Researcher: The target is a CBS domain protein from Planctomycetia, possibly a single domain of it: MGTASTTPSALRVSSVMQHPVVKLHETDSIQDAVDQLNENHVSALPVVNDDDQLVGILTVTDLLRLVQDAEQSLEDRMTVYENCFWLTELIRDTLGNNEVTTAMSSKPVTAKPDDPLQRVANLMLDHQVHHIPITTEGKQLVGMVSSVDFVRLAATPA

The starting design is a 94-residue minibinder: MLKFIDLPEGVDKKVKLSPNSPREVEVIALIEMEGEGILFGVAIHEGKLYVYLVRIEDGKIKSFPLFVASEIDDPAITEFSEALLEDLEEYLNQ

Computed backbone of the complex, before any changes:
Amino acid sequence: MGTASTTPSALRVSSVMQHPVVKLHETDSIQDAVDQLNENHVSALPVVNDDDQLVGILTVTDLLRLVQDAEQSLEDRMTVYENCFWLTELIRDTLGNNEVTTAMSSKPVTAKPDDPLQRVANLMLDHQVHHIPITTEGKQLVGMVSSVDFVRLAATPA
Amino acid sequence: MLKFIDLPEGVDKKVKLSPNSPREVEVIALIEMEGEGILFGVAIHEGKLYVYLVRIEDGKIKSFPLFVASEIDDPAITEFSEALLEDLEEYLNQ
Repeated sequence: MGTASTTPSALRVSSVMQHPVVKLHETDSIQDAVDQLNENHVSALPVVNDDDQLVGILTVTDLLRLVQDAEQSLEDRMTVYENCFWLTELIRDTLGNNEVTTAMSSKPVTAKPDDPLQRVANLMLDHQVHHIPITTEGKQLVGMVSSVDFVRLAATPA
Repeated sequence: MLKFIDLPEGVDKKVKLSPNSPREVEVIALIEMEGEGILFGVAIHEGKLYVYLVRIEDGKIKSFPLFVASEIDDPAITEFSEALLEDLEEYLNQ
């Protein structure tokens, strides 16, 4: 006498992903990215080319890393000089005019709309990332799942 | 379909507070999203509720921080966090 198996109700990524997706273009500047991150109150934006194919993801962490690298470069040169003006100029030159592609993660971890949600959870755990762009065949960007989306799903009444 | 489950005996319950912190905290409860195979870990640090995505591996909790309740300005998450705190208190007092 076996236990009857209940039909699993595995949620699919397409049912929880954010769409339409706020995104950056690969030729956008870091200044544009900061404006978009702030305007949309998000910590990451997918980056696409002219064909809406995903080419990367830009996160606040990426921007902080860029600032840290700029400070390290200036620090190396400033073994001769101590001047806050040099630090400010380097940061401005590094952040403001550079394309997002210089700071972004160019091989983001992705998932498909038809994937079970558990796969996204495992990708976040295994790769320690908060955002998973959702693509179809040919890297066409169709959505994004954030770690907050898991909580929002759990908090939503059935 | 969230369900508290018992912390397994002999599992190291310490996890990093955040990826960039050397500080560790203890997971005090586990919550399963039934039917989805997704597990959350809960910790309290400095009066704040921390929620982690977790998996138990090799006698340890592998964790990924999802949110800190007081740091997300989302009404649905706030309501969830308050309900979770009530349920957590009830669970821990059993």

How does it sit?

Modeller: These structures and binding effects are all computed, with nothing measured. The binder lies against the target's helical stretches 117–126 and 147–155. Its loop residue I38 packs against target L117, Q118, A121 and F150. From its strands, L53 meets target A121 and L125, R55 and K62 form salt bridges with target D126, and F64 covers target M124, L125 and loop residues 128–130. Binder helix residues I77 and F80 rest on target V151.

Researcher: How would you describe the impact of I72→E on binding?

Modeller: Positive, most likely, so it becomes the incumbent. Neither side chain at this binder loop position holds a steady target contact, leaving the gain unexplained by the interface. Glutamate may simply suit a solvent-facing spot better.

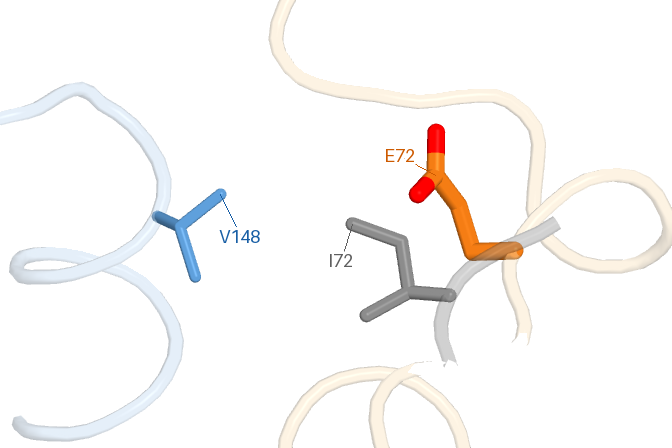
I72→E near target V148, with the old side chain gray, the new one orange and target residues blue. In every panel, a dashed line is a polar contact in that particular model; the discussion ignores those that don't recur across predictions.

Researcher: Would L66→G make a stronger or weaker binder?

Modeller: Much weaker, by prediction. This strand leucine packs against target S147, whereas glycine makes no lasting contact. Binder I38 also loses target A121, although F40 gains target F150. Glycine is a poor strand former, so the damage may extend to the binder's sheet.

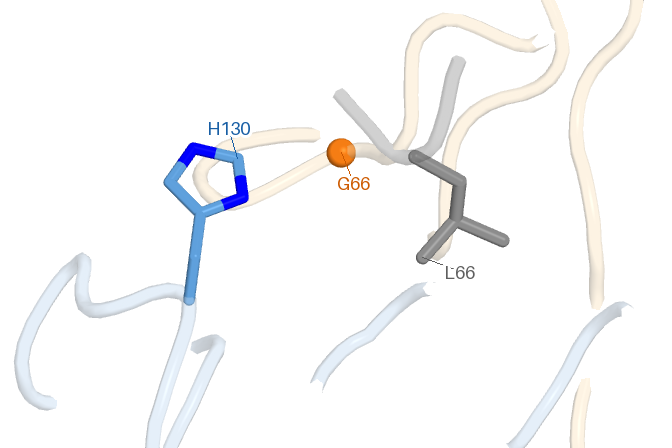
L66→G near target H130, with the old binder superimposed on the new pose.

Researcher: Does A76→V make the binder stick better?

Modeller: No, predicted binding stays roughly where it is. Alanine in this binder helix only grazes target A155, and the larger valine does no more. We keep alanine.

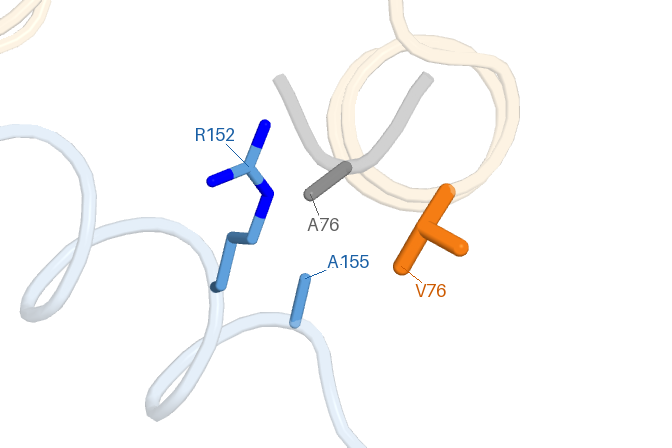
A76→V with target R152 and A155.

Researcher: Would you anticipate D74→E binding less well than the incumbent?

Modeller: No, comparable binding is anticipated. The pose shifts, but either acid on this binder loop forms a salt bridge with target R152. The extra reach brings no evident benefit, so aspartate stays.

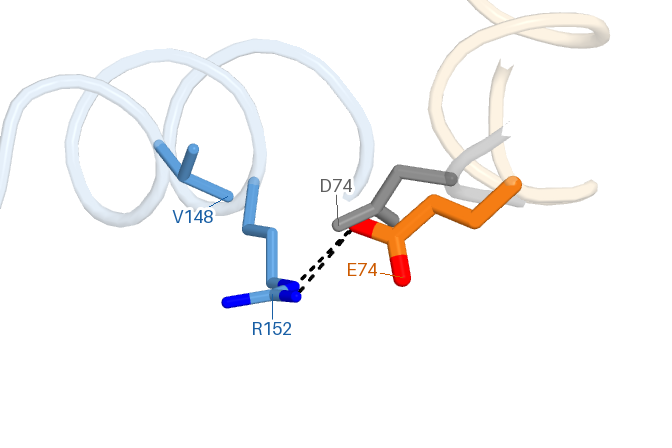
D74→E with target V148 and R152, the old binder overlaid on the new pose.

Researcher: Does F64→N/P65→L improve complementarity?

Modeller: Yes, modelled binding improves, and both mutations carry forward. On the binder's strand, asparagine trades phenylalanine's broad packing for hydrogen bonds to target H130 and the backbone of target M124 and V129. Proline only brushes the target and lacks a backbone NH, while L65 forms a backbone hydrogen bond with target H130. Either mutation could be responsible.

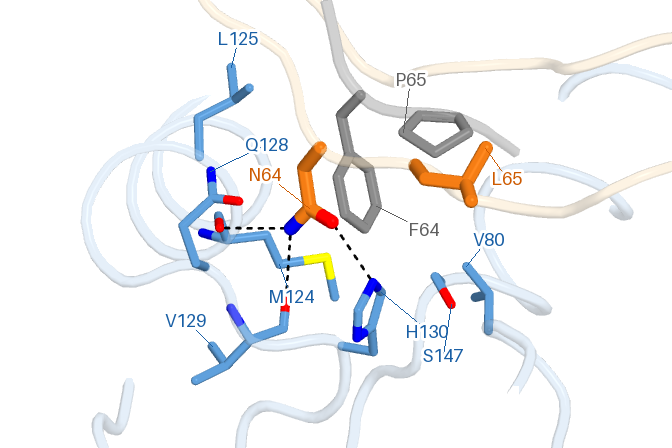
F64→N/P65→L with target M124, L125, Q128, V129 and H130.

Researcher: What impact does I38→L/R55→P have?

Modeller: Strongly negative, most likely. The variant has no reliable pose, so its contacts cannot be read. It alters the binder's hydrophobic loop residue and removes the arginine that engages target N122, L125 and D126. Proline could also disrupt the strand, but the pair does not separate these effects.

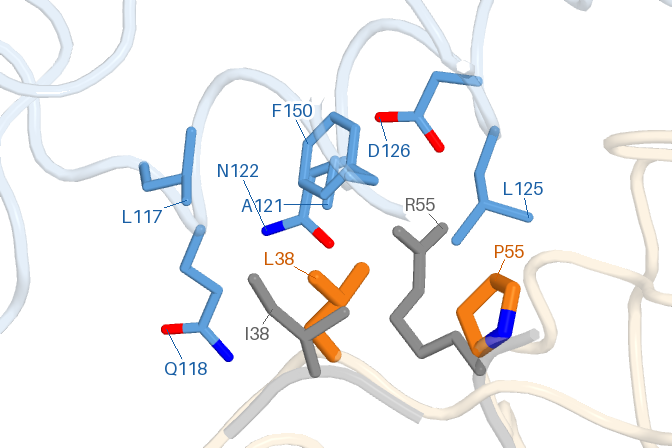
I38→L/R55→P placed on the earlier pose, with target L117, A121, N122, D126 and F150.

Researcher: With N64→V, is the binder stronger or weaker?

Modeller: Neither, it is predicted to be comparable. Valine gives up asparagine's hydrogen bonds and packs against target L125, Q128 and H130. That suggests a compact side chain can serve here through either packing or polar contacts. The incumbent keeps N64.

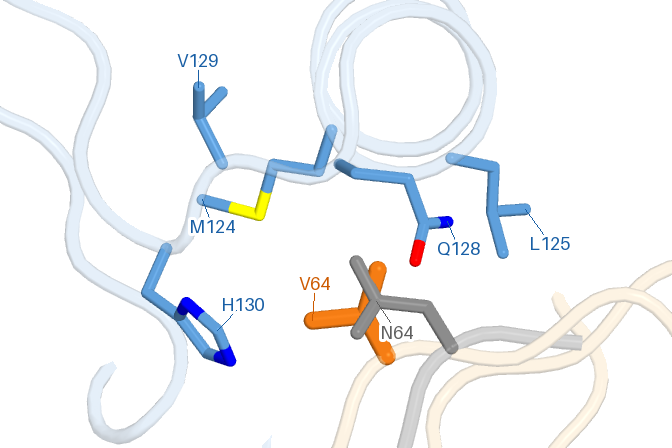
N64→V with target M124, L125, Q128, V129 and H130.

Researcher: Does R55→T help it hold the target?

Modeller: No, computed binding is far worse. Threonine still touches target L125, but the hydrogen bond to target N122 and the salt bridge to target D126 vanish. Binder E57 also ends up near D126, acid against acid. Arginine's length and positive charge both appear valuable here.

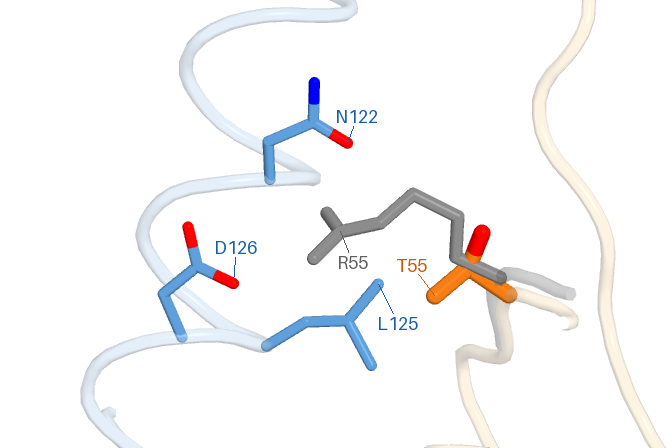
R55→T with target N122, L125 and D126.

Researcher: Should we expect S81→G to bind less well?

Modeller: No, similar binding is expected. Neither residue at this binder helix position consistently touches the target. Binder A76 loses target R152 and F80 loses target V151, at no apparent cost. Serine stays.

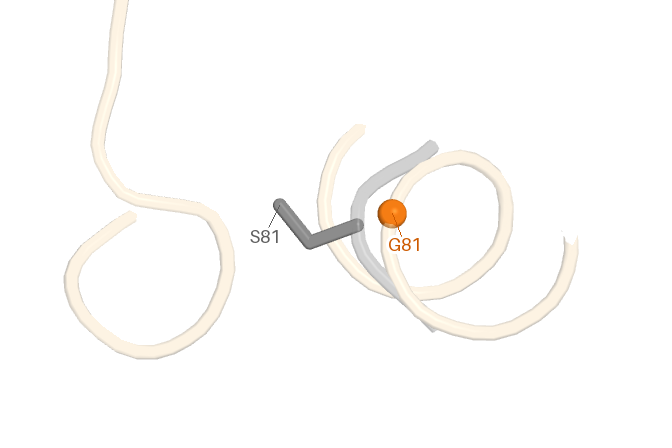
S81→G, with no target residue close enough to draw.

Researcher: Does E36→R improve the fit?

Modeller: No, predicted binding is essentially unchanged. The binder's loop glutamate packs on target A10 and L11 and hydrogen-bonds to the L11 backbone, while arginine merely skims target Q118. Those contacts seem dispensable, or are offset by binder M33 reaching target F150. E36 remains.

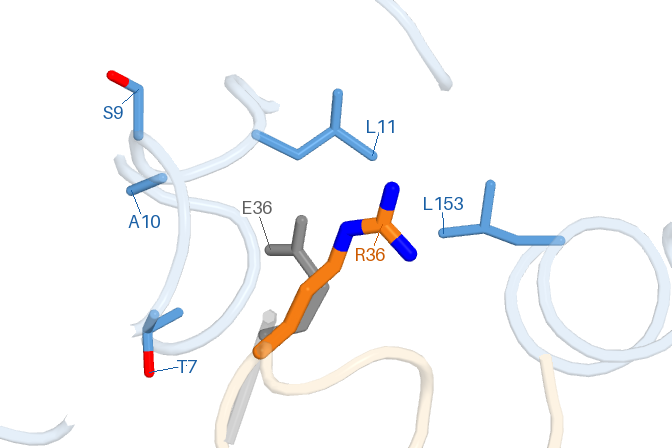
E36→R with target S9, A10, L11 and L153.

Researcher: How would you describe the effect of N20→E/F40→Q/L65→S?

Modeller: Negative, most likely. Binder strand residue F40 packs against target A154, whereas glutamine scarcely reaches A154 or F150. S65 retains the backbone bond to target H130, and loop position 20 loses only a glancing contact. A polar group on a hydrophobic patch is a plausible cause, though F40→Q is not isolated.

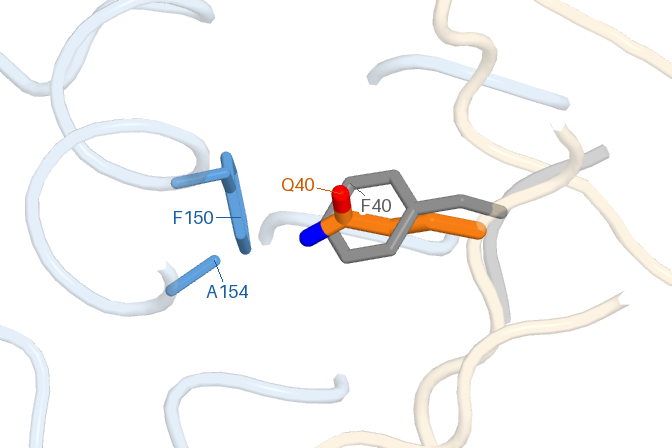
F40→Q with target F150 and A154.

Researcher: Is S18→Y/I38→M/E72→R stronger or weaker?

Modeller: Weaker, in the prediction. Methionine keeps target A121 and F150 but lets go of L117 and Q118. On other binder loops, position 18 stays clear of the target, and R72 just brushes target V148. Poorer packing at 38 could explain it, but so could replacing the favorable E72.

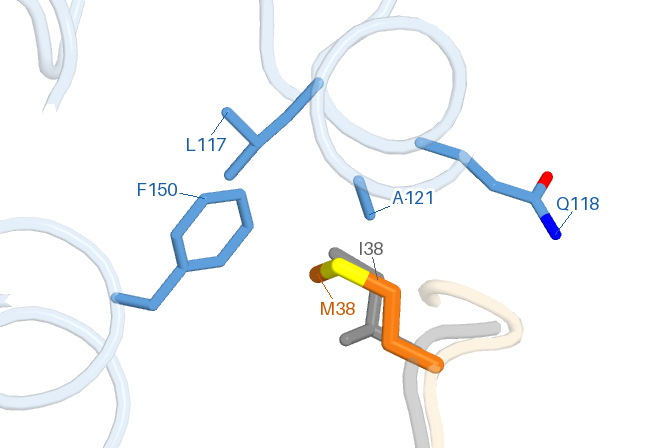
I38→M with target L117, Q118, A121 and F150.

Researcher: Does M33→L/S70→G/L85→E make it stick better?

Modeller: Yes, modelled binding improves, making this the incumbent. Binder loop residue L33 packs on target L153 and A154, as methionine does. Loop position 70 and helix position 85 have no stable target contact before or after. Elsewhere, binder E36 gains hydrogen bonds to target S9 and the A10 backbone, and E79 meets target A155. The effect may be indirect, and no single mutation can take credit.

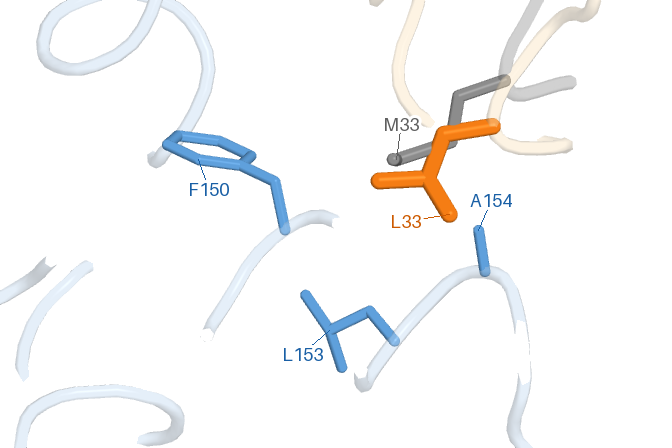
M33→L with target F150, L153 and A154.

Researcher: Would you anticipate weaker binding from L53→M?

Modeller: No, it is predicted to be about level. Methionine preserves this strand position's packing on target A121, M124 and L125 and adds F150, while binder E36 and K62 lose some contacts. Either nonpolar side chain seems adequate, and leucine stays.

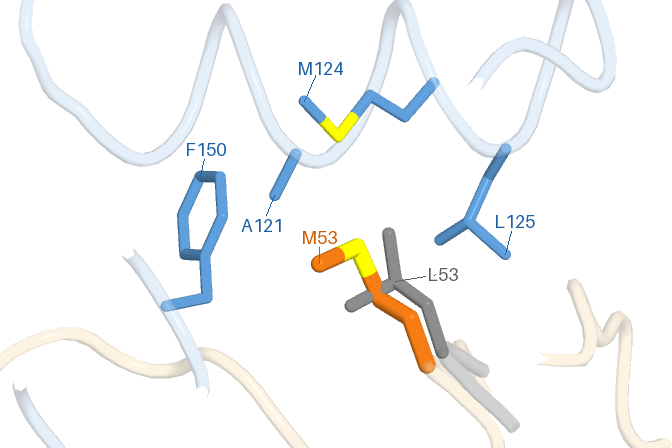
L53→M with target A121, M124, L125 and F150.

Researcher: Does I5→S/E36→Y/I38→Y improve complementarity?

Modeller: No, computed binding worsens. Binder Y36 replaces glutamate's hydrogen bonds with packing on target P8, L11 and L153. Y38 hydrogen-bonds to the target's F150 backbone but abandons L117 and Q118. Loop position 5 has no persistent contact either way. Tyrosine may fit poorly at 38, though the other mutations could contribute.

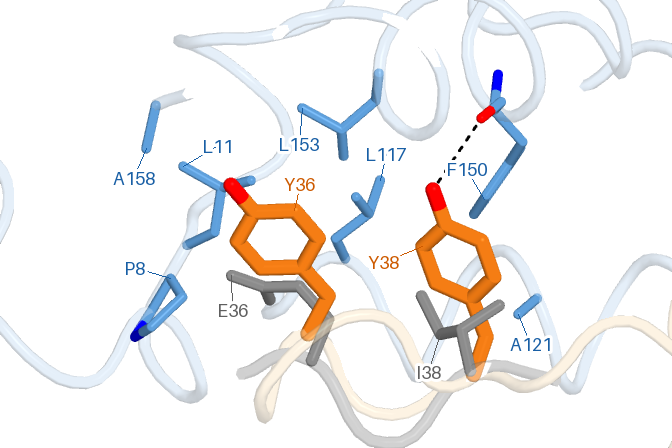
E36→Y/I38→Y with target P8, L11, L117, A121, F150 and L153.

Researcher: What is the impact of L33→S/G35→D/N64→Y?

Modeller: Very negative, most likely. Binder S33 loses leucine's packing on target L153 and A154, and D35 loses glycine's faint touch on target P8 and A10. Y64 still packs and hydrogen-bonds along the target's 128–130 loop, though it drops M124. I suspect the lost hydrophobic cover or a strained binder loop, but tyrosine's bulk cannot be excluded.

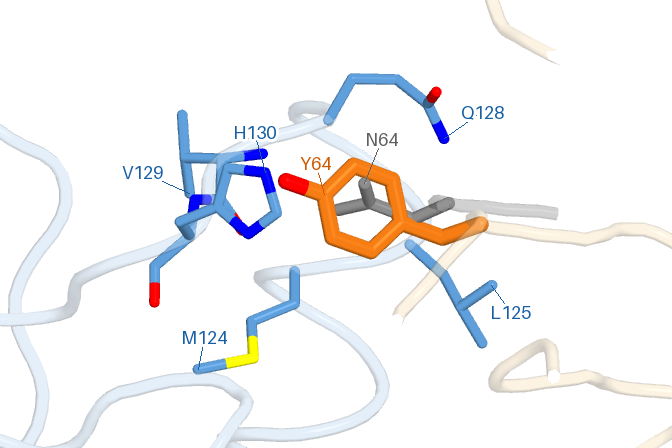
N64→Y with target M124, L125, Q128, V129 and H130.

Researcher: Would I38→L alone be stronger or weaker?

Modeller: Weaker, as modelled. Leucine retains target L117, Q118 and F150 but loses A121, and nearby binder E36 sheds hydrogen bonds. The isomers differ only in branching, so shape appears to matter beyond hydrophobicity. That fits the methionine and tyrosine variants, which also cover less of this patch.

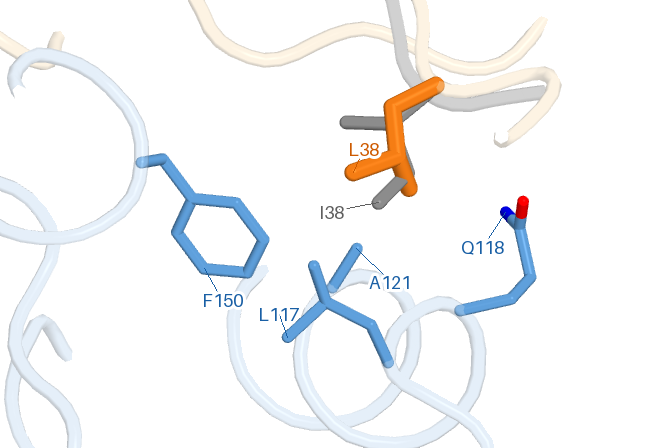
I38→L with target L117, Q118, A121 and F150.

Researcher: Does L53→R/E72→M tighten binding?

Modeller: No, predicted binding is worse. Binder R53 keeps target A121 and hydrogen-bonds to N122, but gives up M124 and L125. Binder N64 loses hydrogen bonds too, while M72, like glutamate, stays off the target. Charge probably suits the nonpolar patch under 53 poorly, though losing E72 may share the blame.

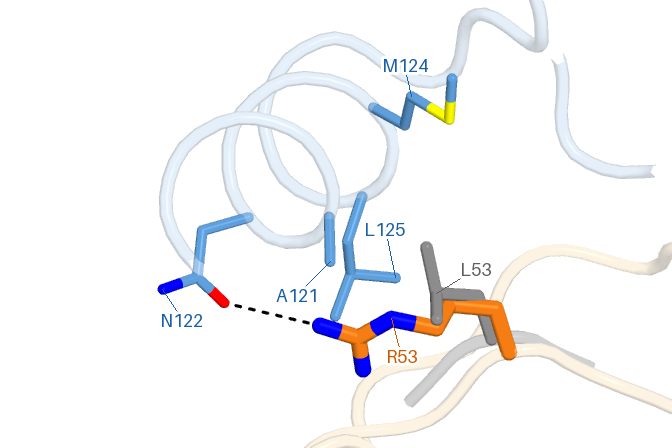
L53→R with target A121, N122, M124 and L125.

Researcher: Which design is best overall?

Modeller: The one carrying M33→L/F64→N/P65→L/S70→G/I72→E/L85→E. It has a confidently modelled interface and is predicted to bind far better than the start.

Its sequence is: MLKFIDLPEGVDKKVKLSPNSPREVEVIALIELEGEGILFGVAIHEGKLYVYLVRIEDGKIKSNLLFVAGEEDDPAITEFSEALEEDLEEYLNQ

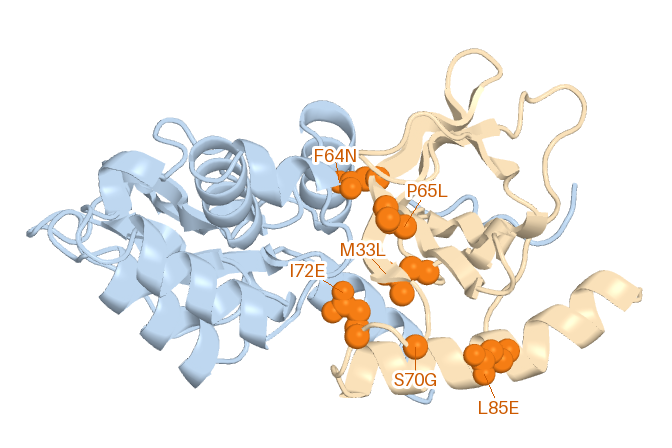
The final complex, with the target pale blue, the binder pale orange and side chains that differ from the start as orange spheres.

Researcher: What does this target want from a binder?

Modeller: The predictions favor hydrophobic cover on its helices, bordered by polar contacts. The clearest preferences are isoleucine at binder 38, against target L117, Q118, A121 and F150, and arginine at 55, reaching target N122 and D126. Leucine or methionine suits 53, over target M124 and L125. Nonpolar L33, F40, F67 and F80 cover the target's 150–154 stretch.

Along the target's 128–130 loop, they favor compact asparagine or valine at binder 64, next to a residue at 65 that can hydrogen-bond through its backbone. Glutamate is preferred to isoleucine at 72, despite making no steady contact.

They argue against glycine at 66, shortening R55 or reshaping I38. Less certainly, since the evidence comes from combined mutations, they disfavor proline at 55 and polar side chains at 33, 40 and 53.